An arginine on an exposed strand, with a tryptophan and a glutamate nearby, gave this site its distinctive mix of charge and aromatic surface. The target was a NUDIX domain-containing protein from Paenibacillus, possibly a single domain of it, and the binder was an antibody Fv. All structures and outcomes here came from computed predictions, and none was measured.

Target sequence: MTTKEVNILEVRQMTAAYLFHGSRVLLIRKEKSQLHGEPFWSGLGGHMEAEELNHPQATCFREIQEESGLTDEDITGLELKYVLLRIKEREIRQQFVYMGFTDRTDAVPSDEGELDWIEVSELMELPMSAINRFMLEHYLLSPNREGITVGTITTDLEGNPCMQWAELKDPGRF

Starting heavy and light chains: VH: EVQLVESGGGLVQPGGSLRLSCAASGFTLSSYEIHWVRQAPGKGLEWVAATFVDGGSKTYADSVKGRFTISADTSKNTAYLQMNSLRAEDTAVYYCAREQPRVPFYFTYWGQGTLVTVSS VL: DIQMTQSPSSLSASVGDRVTITCRASQSVYALLAWYQQKPGKAPKLLIYSADNLLSGVPSRFSGSRSGTDFTLTISSLQPEDFATYYCQQVYSKRTFGQGTKVEIK

The two are predicted to dock like this:
């Protein structure tokens, strides 16, 4: 008699939005969680609900509104720019990253963290996840790149994190 | 129609003070970063200062820090540059500028400029 | 402040010539660099943003490129209306301009 152990990783799908106004980007500082770490900065966003899995843009707008009070009428040029993949602990994390603009600077904080407008020149010094930092650096090197970039964080032979980038060839399928 | 109109330039003695105004029309000032850029006669462009009007954040070039103060009055849709302890090297045409929505960071709208002359 | 070293300070060229202007940033500014054109007595006009993107309405003879901290503006075939002064500007922090390059008729 044989028993088969199934090693199943959960998939966590998320959205994140980086909203610009002038030379600044709206970020949220989240408190450390039971998953550990210090407070960290990220774009606006969160988990996709099960019924949202085919609708990342709608999820992105919902999360923006929940975290900042900004609505789709306040946001212009919201475009999917990155799909990021990582394994963290026992989860596959897929993040749909949107970039956009807003003229409203009076966003209303949520109970998930504090909102602040961050100078682009300060981004690389903020505590944030490595995959998001790699993505922001990639974005700043070509901010007007058309299409969607897929990023997978990997580990080199010495154990250091690195990114693998690829162009999404069929972007109209989202 | 977006317009920026500078005013308040003139002749002032070294050590004096002057306040420049940038009156905005066709857009709400509080929704944009407003910048001051100057150009000495026959010379190049020099960025001077910026304000993120609703965020309250202000930045200055090292050459003017401590002497110039940028501000805004949203009720008048007008930005200001208060210039104190003026020096001869502050002689320039002063422009205000802002970006447009899909091209952030870059100055697509400029005023006509106002001349400041610092001499005794 | 980030220094932008622009060269040459001036050049003479004929209609039809290929013109190249360079800027070097004192530190990384990523691709956050603009090129402006200014004619005497006028405010500057934006030509190129994000190092290599043409603003709508700018003729295709203008192009920009980046290699690390070195940036280049190229005019492939100079026209009479292109005699002007050109400025680079980094927009990563505090919007620093280069010294300018005056393009004159030979």
């Amino acid at each position: 008699m044989t028993t088969k152990e199934v090693n199943i990783l959960e998939v966590r799908q998320m959205t994140a939005a980086y909203l610009f106004h002038g030379s600044r980007v709206l970020l949220i500082r989240k408190e450390k969680s039971q998953l550990h770490g210090e407070p960290f900065w990220s774009g606006l966003g969160g988990h996709m609900e099960a019924e949202e899995l085919n609708h990342p843009q709608a999820t992105c707008f919902r999360e923006i509104q929940e975290e900042s009070g900004l609505t789709d009428e306040d946001i212009t040029g919201l475009e999917l720019k990155y799909v990021l993949l990582r394994i963290k602990e026992r989860e596959i994390r897929q993040q749909f990253v949107y970039m956009g603009f807003t003229d409203r600077t009076d966003a209303v904080p949520s109970d998930e963290g504090e909102l602040d407008w961050i100078e682009v020149s300060e981004l690389m010094e903020l505590p944030m996840s490595a995959i998001n930092r790699f993505m922001l650096e990639h974005y700043l090197l070509s901010p007007n790149r058309e299409g969607i970039t897929v990023g997978t964080i990997t580990t080199d032979l010495e154990g250091n994190p690195c990114m693998q980038w690829a162009e999404l060839k069929d972007p109209g399928r989202f | 129609e977006v317009q920026l109109v500078e005013s308040g330039g003139g002749l002032v003695q070294p050590g004096g003070s002057l306040r420049l105004s940038c009156a905005a029309s066709g857009f709400t000032l509080s929704s944009y970063e407003i910048h001051w850029v100057r150009q000495a006669p026959g010379k190049g462009l020099e960025w001077v200062a910026a304000t993120f009007v609703d965020g309250g954040s202000k930045t200055y070039a090292d050459s003017v820090k401590g002497r110039f103060t940028i501000s805004a009055d949203t009720s008048k849709n007008t930005a200001y540059l208060q210039m104190n302890s003026l020096r001869a090297e502050d002689t320039a045409v002063y422009y205000c500028a802002r970006e447009q929505p899909r091209v952030p960071f870059y100055f697509t709208y400029w005023g006509q400029g106002t001349l400041v002359t610092v001499s005794s | 402040d980030i220094q932008m070293t622009q060269s040459p300070s001036s050049l003479s060229a004929s209609v039809g010539d290929r013109v190249t202007i360079t800027c070097r940033a004192s530190q990384s500014v990523y691709a956050l660099l603009a090129w402006y054109q200014q004619k005497p007595g006028k405010a500057p006009k934006l030509l190129i943003y994000s190092a290599d993107n043409l603003l709508s309405g700018v003729p295709s003879r203008f192009s920009g490129s980046r290699s690390g901290t070195d940036f280049t503006l190229t005019i492939s075939s100079l026209q009479p209306e292109d005699f002007a002064t050109y400025y680079c500007q980094q927009v990563y922090s505090k919007r620093t301009f280069g010294q300018g390059t005056k393009v004159e008729i030979k």

Numbering runs sequentially along each chain, without an antibody numbering scheme. At the start, the heavy chain met that arginine, Arg24, along with target His21, Ser23, Phe101 and Thr105. The light chain lay against target Val120 and Ser121 and the stretch from Glu137 to Asn144. Each round was built on the current lead, the best design so far, and compared with it.

Round 1 made heavy p.Tyr32Ala in CDR-H1, where the tyrosine only grazed target His21 and Asp103. The model expected binding to hold about level, and the starting design remained the current lead. Alanine made no steady contact with the target. The ring apparently contributed little at this stage, so removing it cost little.

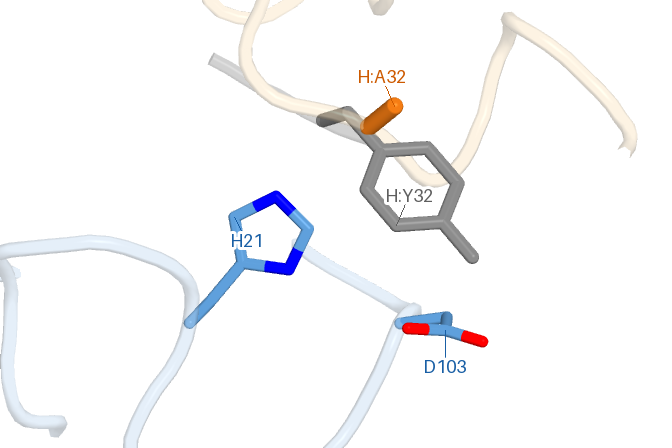
Heavy p.Tyr32Ala beside target His21 and Asp103, with the old side chain in gray, the new one in orange and target residues in blue. Throughout, dashed lines are the polar contacts of just the one model drawn; some don't hold up in repeat predictions, and the text doesn't count them.

Round 2 brought heavy p.Pro101Ile to CDR-H3, at a proline that just brushed target Phe101. With this replacement, predicted binding went up, and the variant became the current lead. Isoleucine packed against target Phe101 and Asp103, while heavy Glu33 gained a hydrogen bond to the backbone of target Ser23. The branched hydrocarbon probably reached surface that the compact proline could not, although freeing the backbone from proline's ring may also have helped.

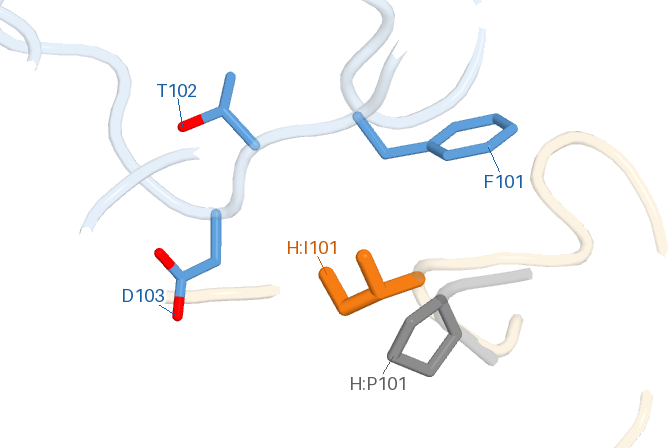
Heavy p.Pro101Ile with target Phe101, Thr102 and Asp103.

Round 3 paired light p.Tyr30Val with light p.Arg95Gln. The CDR-L1 tyrosine rested on target Glu137, Leu140 and Leu141, and the CDR-L3 arginine lightly touched target Ser23. This variant was dropped, as it was predicted to bind far worse. The model could no longer place the antibody with confidence. Valine may have been too short to cover the helical leucines as the ring had, but the two replacements were never separated.

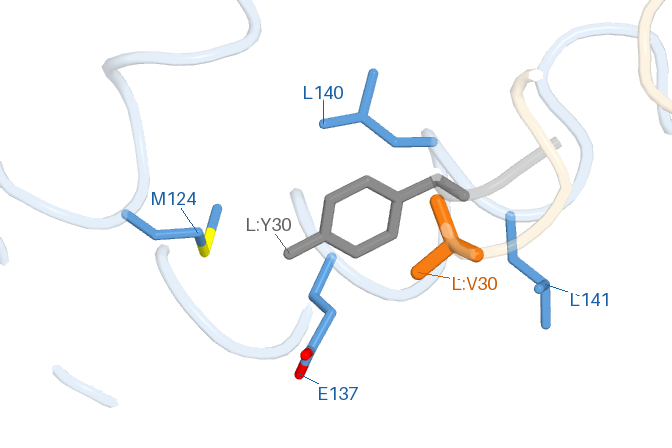
Light p.Tyr30Val with target Met124, Glu137, Leu140 and Leu141.

Round 4 tested light p.Ala31Met in CDR-L1. The alanine packed against target Leu141, and its backbone hydrogen-bonded to the backbone of target Leu140. The model expected binding to fall steeply, and the current lead stood. No reliable bound arrangement emerged. A bond between backbones holds two chains close together, so there was probably no room for a long side chain, even a hydrophobic one.

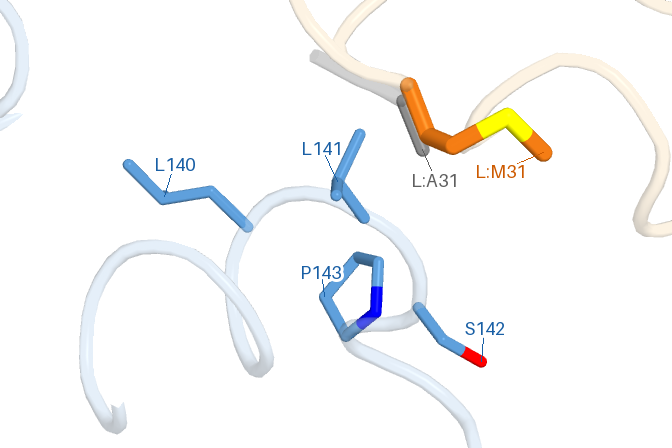
Light p.Ala31Met with target Leu140, Leu141, Ser142 and Pro143.

Round 5 introduced heavy p.Ser57Leu in CDR-H2, where the serine hydrogen-bonded to target Arg24. Once it was made, predicted binding went down, so serine stayed. Leucine lay against the arginine, and heavy Glu33 picked up a salt bridge to the same target residue. Neither seemed to repay the lost hydrogen bond. The charged end of an arginine favors oxygen partners, which leucine's side chain cannot supply.

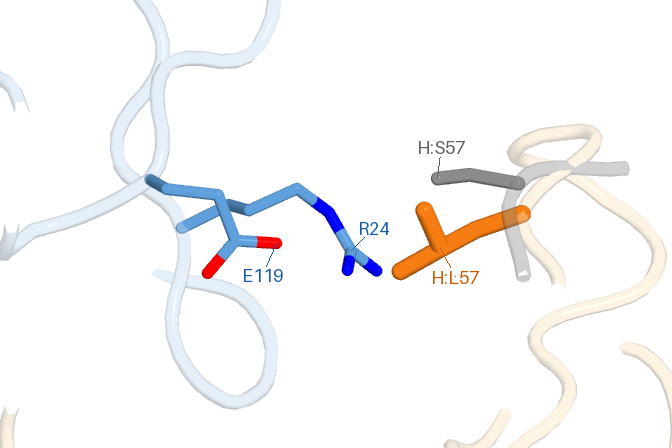
Heavy p.Ser57Leu with target Arg24 and Glu119.

Round 6 combined heavy p.Pro104Val with light p.Ala31Asn. The CDR-H3 proline sat against target Gly22 and Phe101, and the alanine still held target Leu140 and Leu141. The variant was set aside, with much weaker binding predicted. Its position on the target was too uncertain to yield contacts. Asparagine, like methionine, is larger than alanine and may have crowded the backbone bond, though losing the proline could also have unsettled CDR-H3.

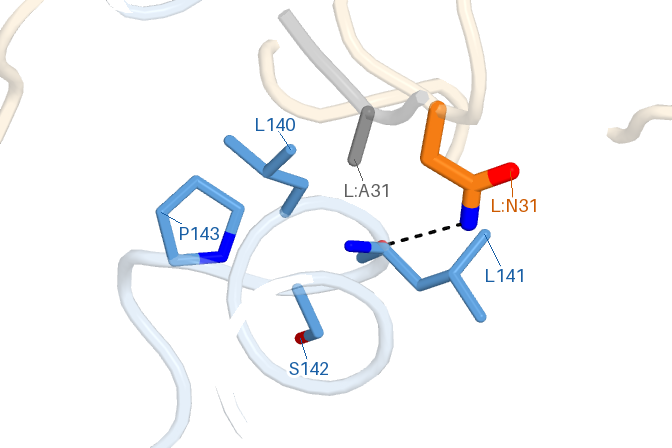
Light p.Ala31Asn with target Leu140, Leu141, Ser142 and Pro143.

Round 7 made heavy p.Asp54Trp, at a CDR-H2 aspartate that hydrogen-bonded to target Thr105. The model expected binding to fall, leaving the current lead in place. Tryptophan packed on the threonine without that bond, and heavy Glu33 again gained a salt bridge to target Arg24. The threonine hydroxyl seemed better served by a small polar partner than by a broad ring.

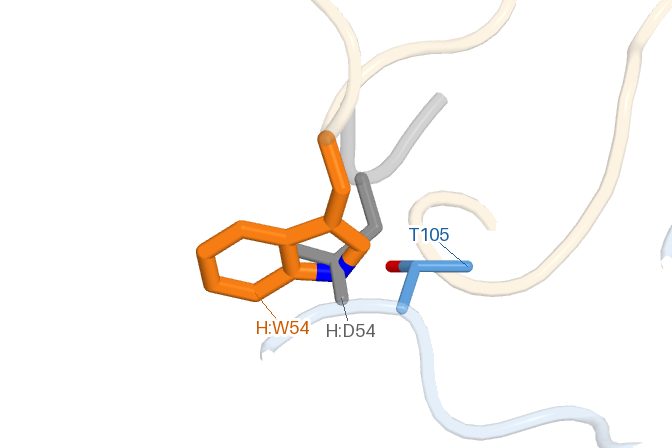
Heavy p.Asp54Trp with target Thr105.

Round 8 joined heavy p.Glu33Pro to light p.Tyr92Phe. The CDR-H1 glutamate touched target Gly22 and Ser23, hydrogen-bonding to both the side chain and backbone of the serine, although it sat near the like charge of target Glu119. The CDR-L3 tyrosine covered target Val120 and Ser121. With both replacements, predicted binding dropped sharply, and neither was kept. Proline lay against target His21 and Gly22, phenylalanine retained only target Ser121, and light Arg95 gained a hydrogen bond to target Ser23. Any relief from charge repulsion was probably outweighed by the lost glutamate bonds, the reduced packing, or both.

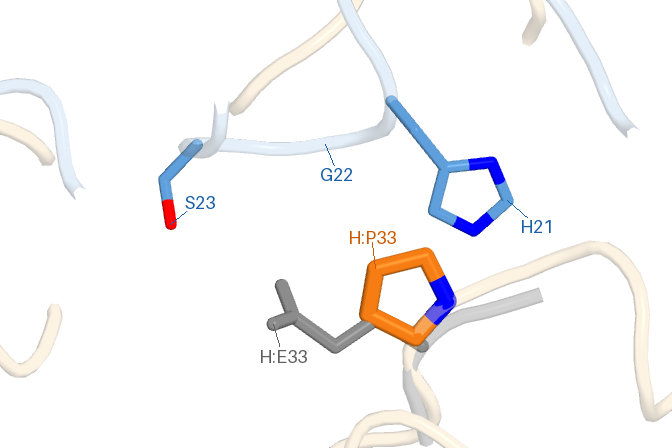
Heavy p.Glu33Pro with target His21, Gly22 and Ser23.

Round 9 tested heavy p.Arg102Glu with light p.Asn53Ser. The CDR-H3 arginine lay against target Thr76 and Phe101, and the CDR-L2 asparagine against target Asn144. This variant was a keeper, predicted to bind better, and became the current lead. Glutamate kept the same neighbors, so its contacts did not explain the gain. Serine formed a hydrogen bond to target Asn144, a plausible benefit, though neither replacement was tested alone.

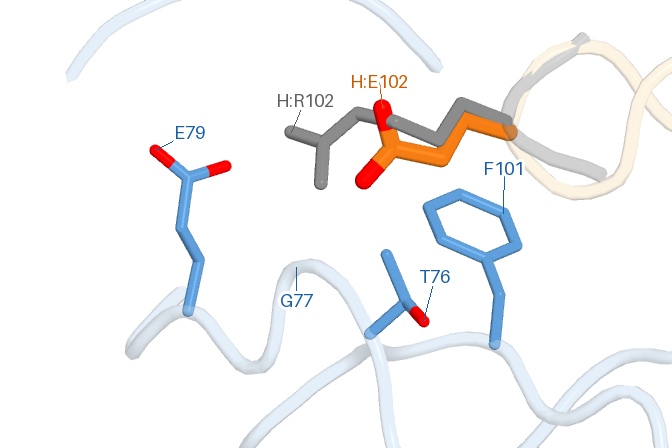
Heavy p.Arg102Glu with target Thr76, Gly77, Glu79 and Phe101.

Round 10 made heavy p.Ile101Lys, where the isoleucine was then packing on target Asp103. The model expected binding to weaken, and isoleucine was retained. Lysine kept that contact and added a salt bridge to the aspartate. A salt bridge need not be a net gain, since both charges must shed water to meet and lysine must give up much of its flexibility. Those costs may have prevailed here.

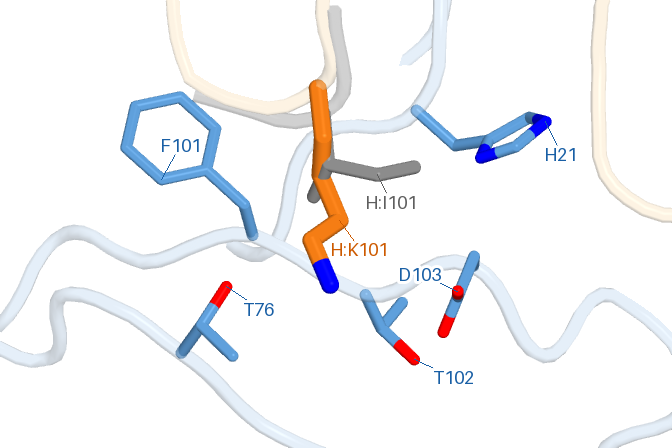
Heavy p.Ile101Lys with target His21, Thr76, Phe101, Thr102 and Asp103.

Round 11 combined heavy p.Asp54Asn, p.Gly55Leu and p.Glu99Asp. In CDR-H2, the aspartate by now only skimmed target Thr105 and the glycine had no steady partner, while the CDR-H3 glutamate rested on target Gly22. With all three, predicted binding rose, and they passed into the current lead. Asparagine hydrogen-bonded to target Thr105, leucine packed against target Arg24 and Trp117, and the shorter aspartate hardly reached target Gly22. Elsewhere, heavy Tyr32 gained packing on target His21, heavy Glu33 lost its hydrogen bonds to target Ser23, and heavy Phe105 left target Phe20. A restored polar bond and new hydrophobic cover plausibly outweighed those losses, but the credit belonged to the set.

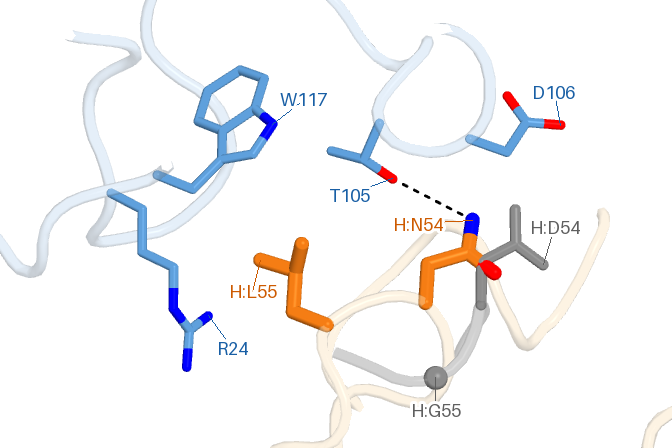
Heavy p.Asp54Asn and p.Gly55Leu with target Arg24, Thr105, Asp106 and Trp117.

Round 12 paired heavy p.Tyr32Phe with light p.Tyr92Gly. The heavy tyrosine now packed on target His21 and Asp103 and hydrogen-bonded to the aspartate, while the light tyrosine still covered target Val120 and Ser121. The variant was discarded, predicted to bind far worse. The model found no dependable placement for it. Because heavy position 32 had tolerated alanine, suspicion fell on the loss of the light-chain ring. However, heavy Tyr32 had become more engaged since then, so its hydroxyl may have mattered too.

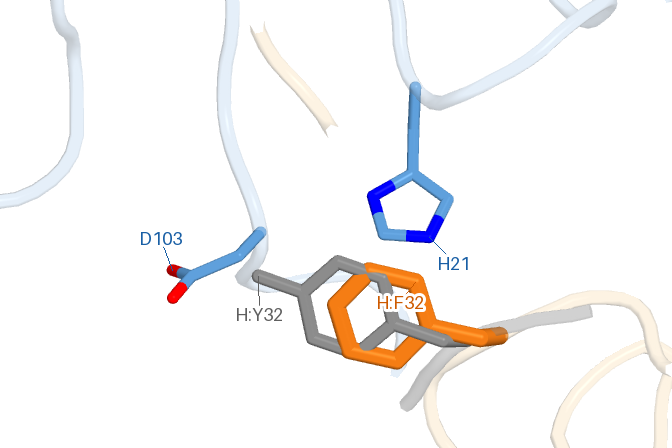
Heavy p.Tyr32Phe with target His21 and Asp103.

Round 13 brought together heavy p.Ile101Leu, heavy p.Phe105Glu and light p.Ser53Tyr. The isoleucine lay along target Phe101, Thr102 and Asp103, the CDR-H3 phenylalanine met target Ser23 and Val120, and the serine hydrogen-bonded to target Asn144. The model expected a large fall in binding, and the current lead was unchanged. Leucine kept the same partners, glutamate touched target Gly22 and Ser23 but not Val120, and tyrosine packed on target Asn144 without a hydrogen bond. Exchanging a hydrophobic ring for a charge and losing the serine's bond were both likely costs, in unknown shares.

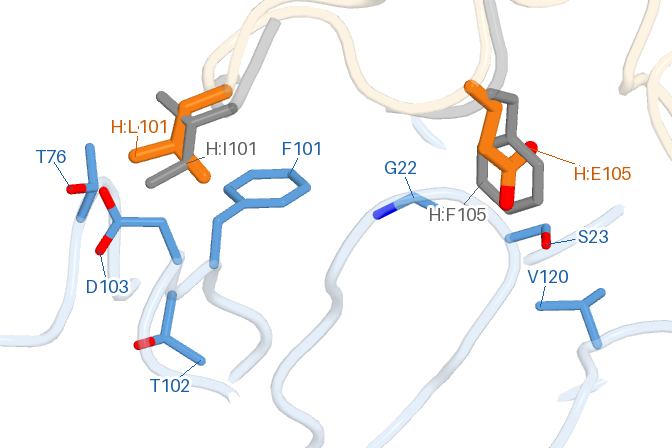
Heavy p.Ile101Leu and p.Phe105Glu with target Gly22, Ser23, Phe101, Asp103 and Val120 among their neighbors.

Round 14 made heavy p.Leu55Ile and p.Ile101Phe. The leucine covered target Arg24 and Trp117, and the isoleucine still lay along target Phe101, Thr102 and Asp103. With this pair, predicted binding declined, so neither was carried forward. Both new residues kept the old partners, and the phenylalanine also reached target Thr76. The contacts did not account for the decline, though a poorer shape fit at either position was possible.

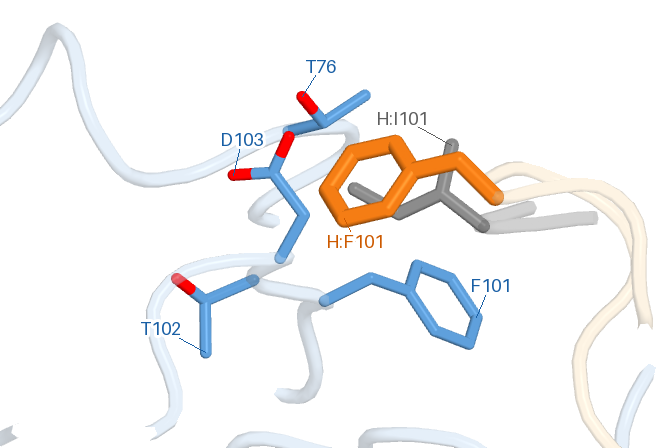
Heavy p.Ile101Phe with target Thr76, Phe101, Thr102 and Asp103.

The best design overall came from round 11. It carried heavy p.Asp54Asn, p.Gly55Leu, p.Glu99Asp, p.Pro101Ile and p.Arg102Glu, together with light p.Asn53Ser. It was predicted to bind far better than the start, with a confidently modelled interface.

Final heavy and light chains: VH: EVQLVESGGGLVQPGGSLRLSCAASGFTLSSYEIHWVRQAPGKGLEWVAATFVNLGSKTYADSVKGRFTISADTSKNTAYLQMNSLRAEDTAVYYCARDQIEVPFYFTYWGQGTLVTVSS VL: DIQMTQSPSSLSASVGDRVTITCRASQSVYALLAWYQQKPGKAPKLLIYSADSLLSGVPSRFSGSRSGTDFTLTISSLQPEDFATYYCQQVYSKRTFGQGTKVEIK

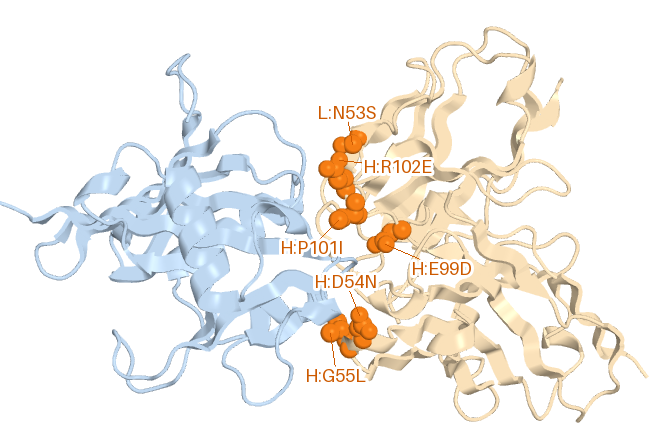
The whole final complex, with the target in pale blue, the binder in pale orange and the side chains that differ from the start as orange spheres.

On the heavy chain, the predictions favored isoleucine at position 101 against target Phe101 to Asp103, and small hydrogen-bonding residues at positions 54 and 57 facing target Thr105 and Arg24. The favored design also had heavy Leu55 over target Arg24 and Trp117, heavy Glu33 in a salt bridge with that arginine, and heavy Tyr32 and Phe52 against target His21. Heavy Glu102 and Pro104 flanked target Phe101, and heavy Phe105 met target Val120.

On the light chain, the predictions favored a small alanine at position 31, where the backbone bonded to target Leu140. Light Ser50 and Ser53 offered hydroxyls to target Asn144, while light Tyr30 and Tyr92 covered target Leu140 and Leu141, and Val120 and Ser121, respectively. Support for keeping those two rings and heavy Phe105 came only from combined replacements. The changes the predictions most clearly disfavored were enlarging light Ala31, trading the hydrogen bonds at heavy positions 54 and 57 for hydrophobic bulk, and putting lysine at heavy position 101 despite the salt bridge it offered.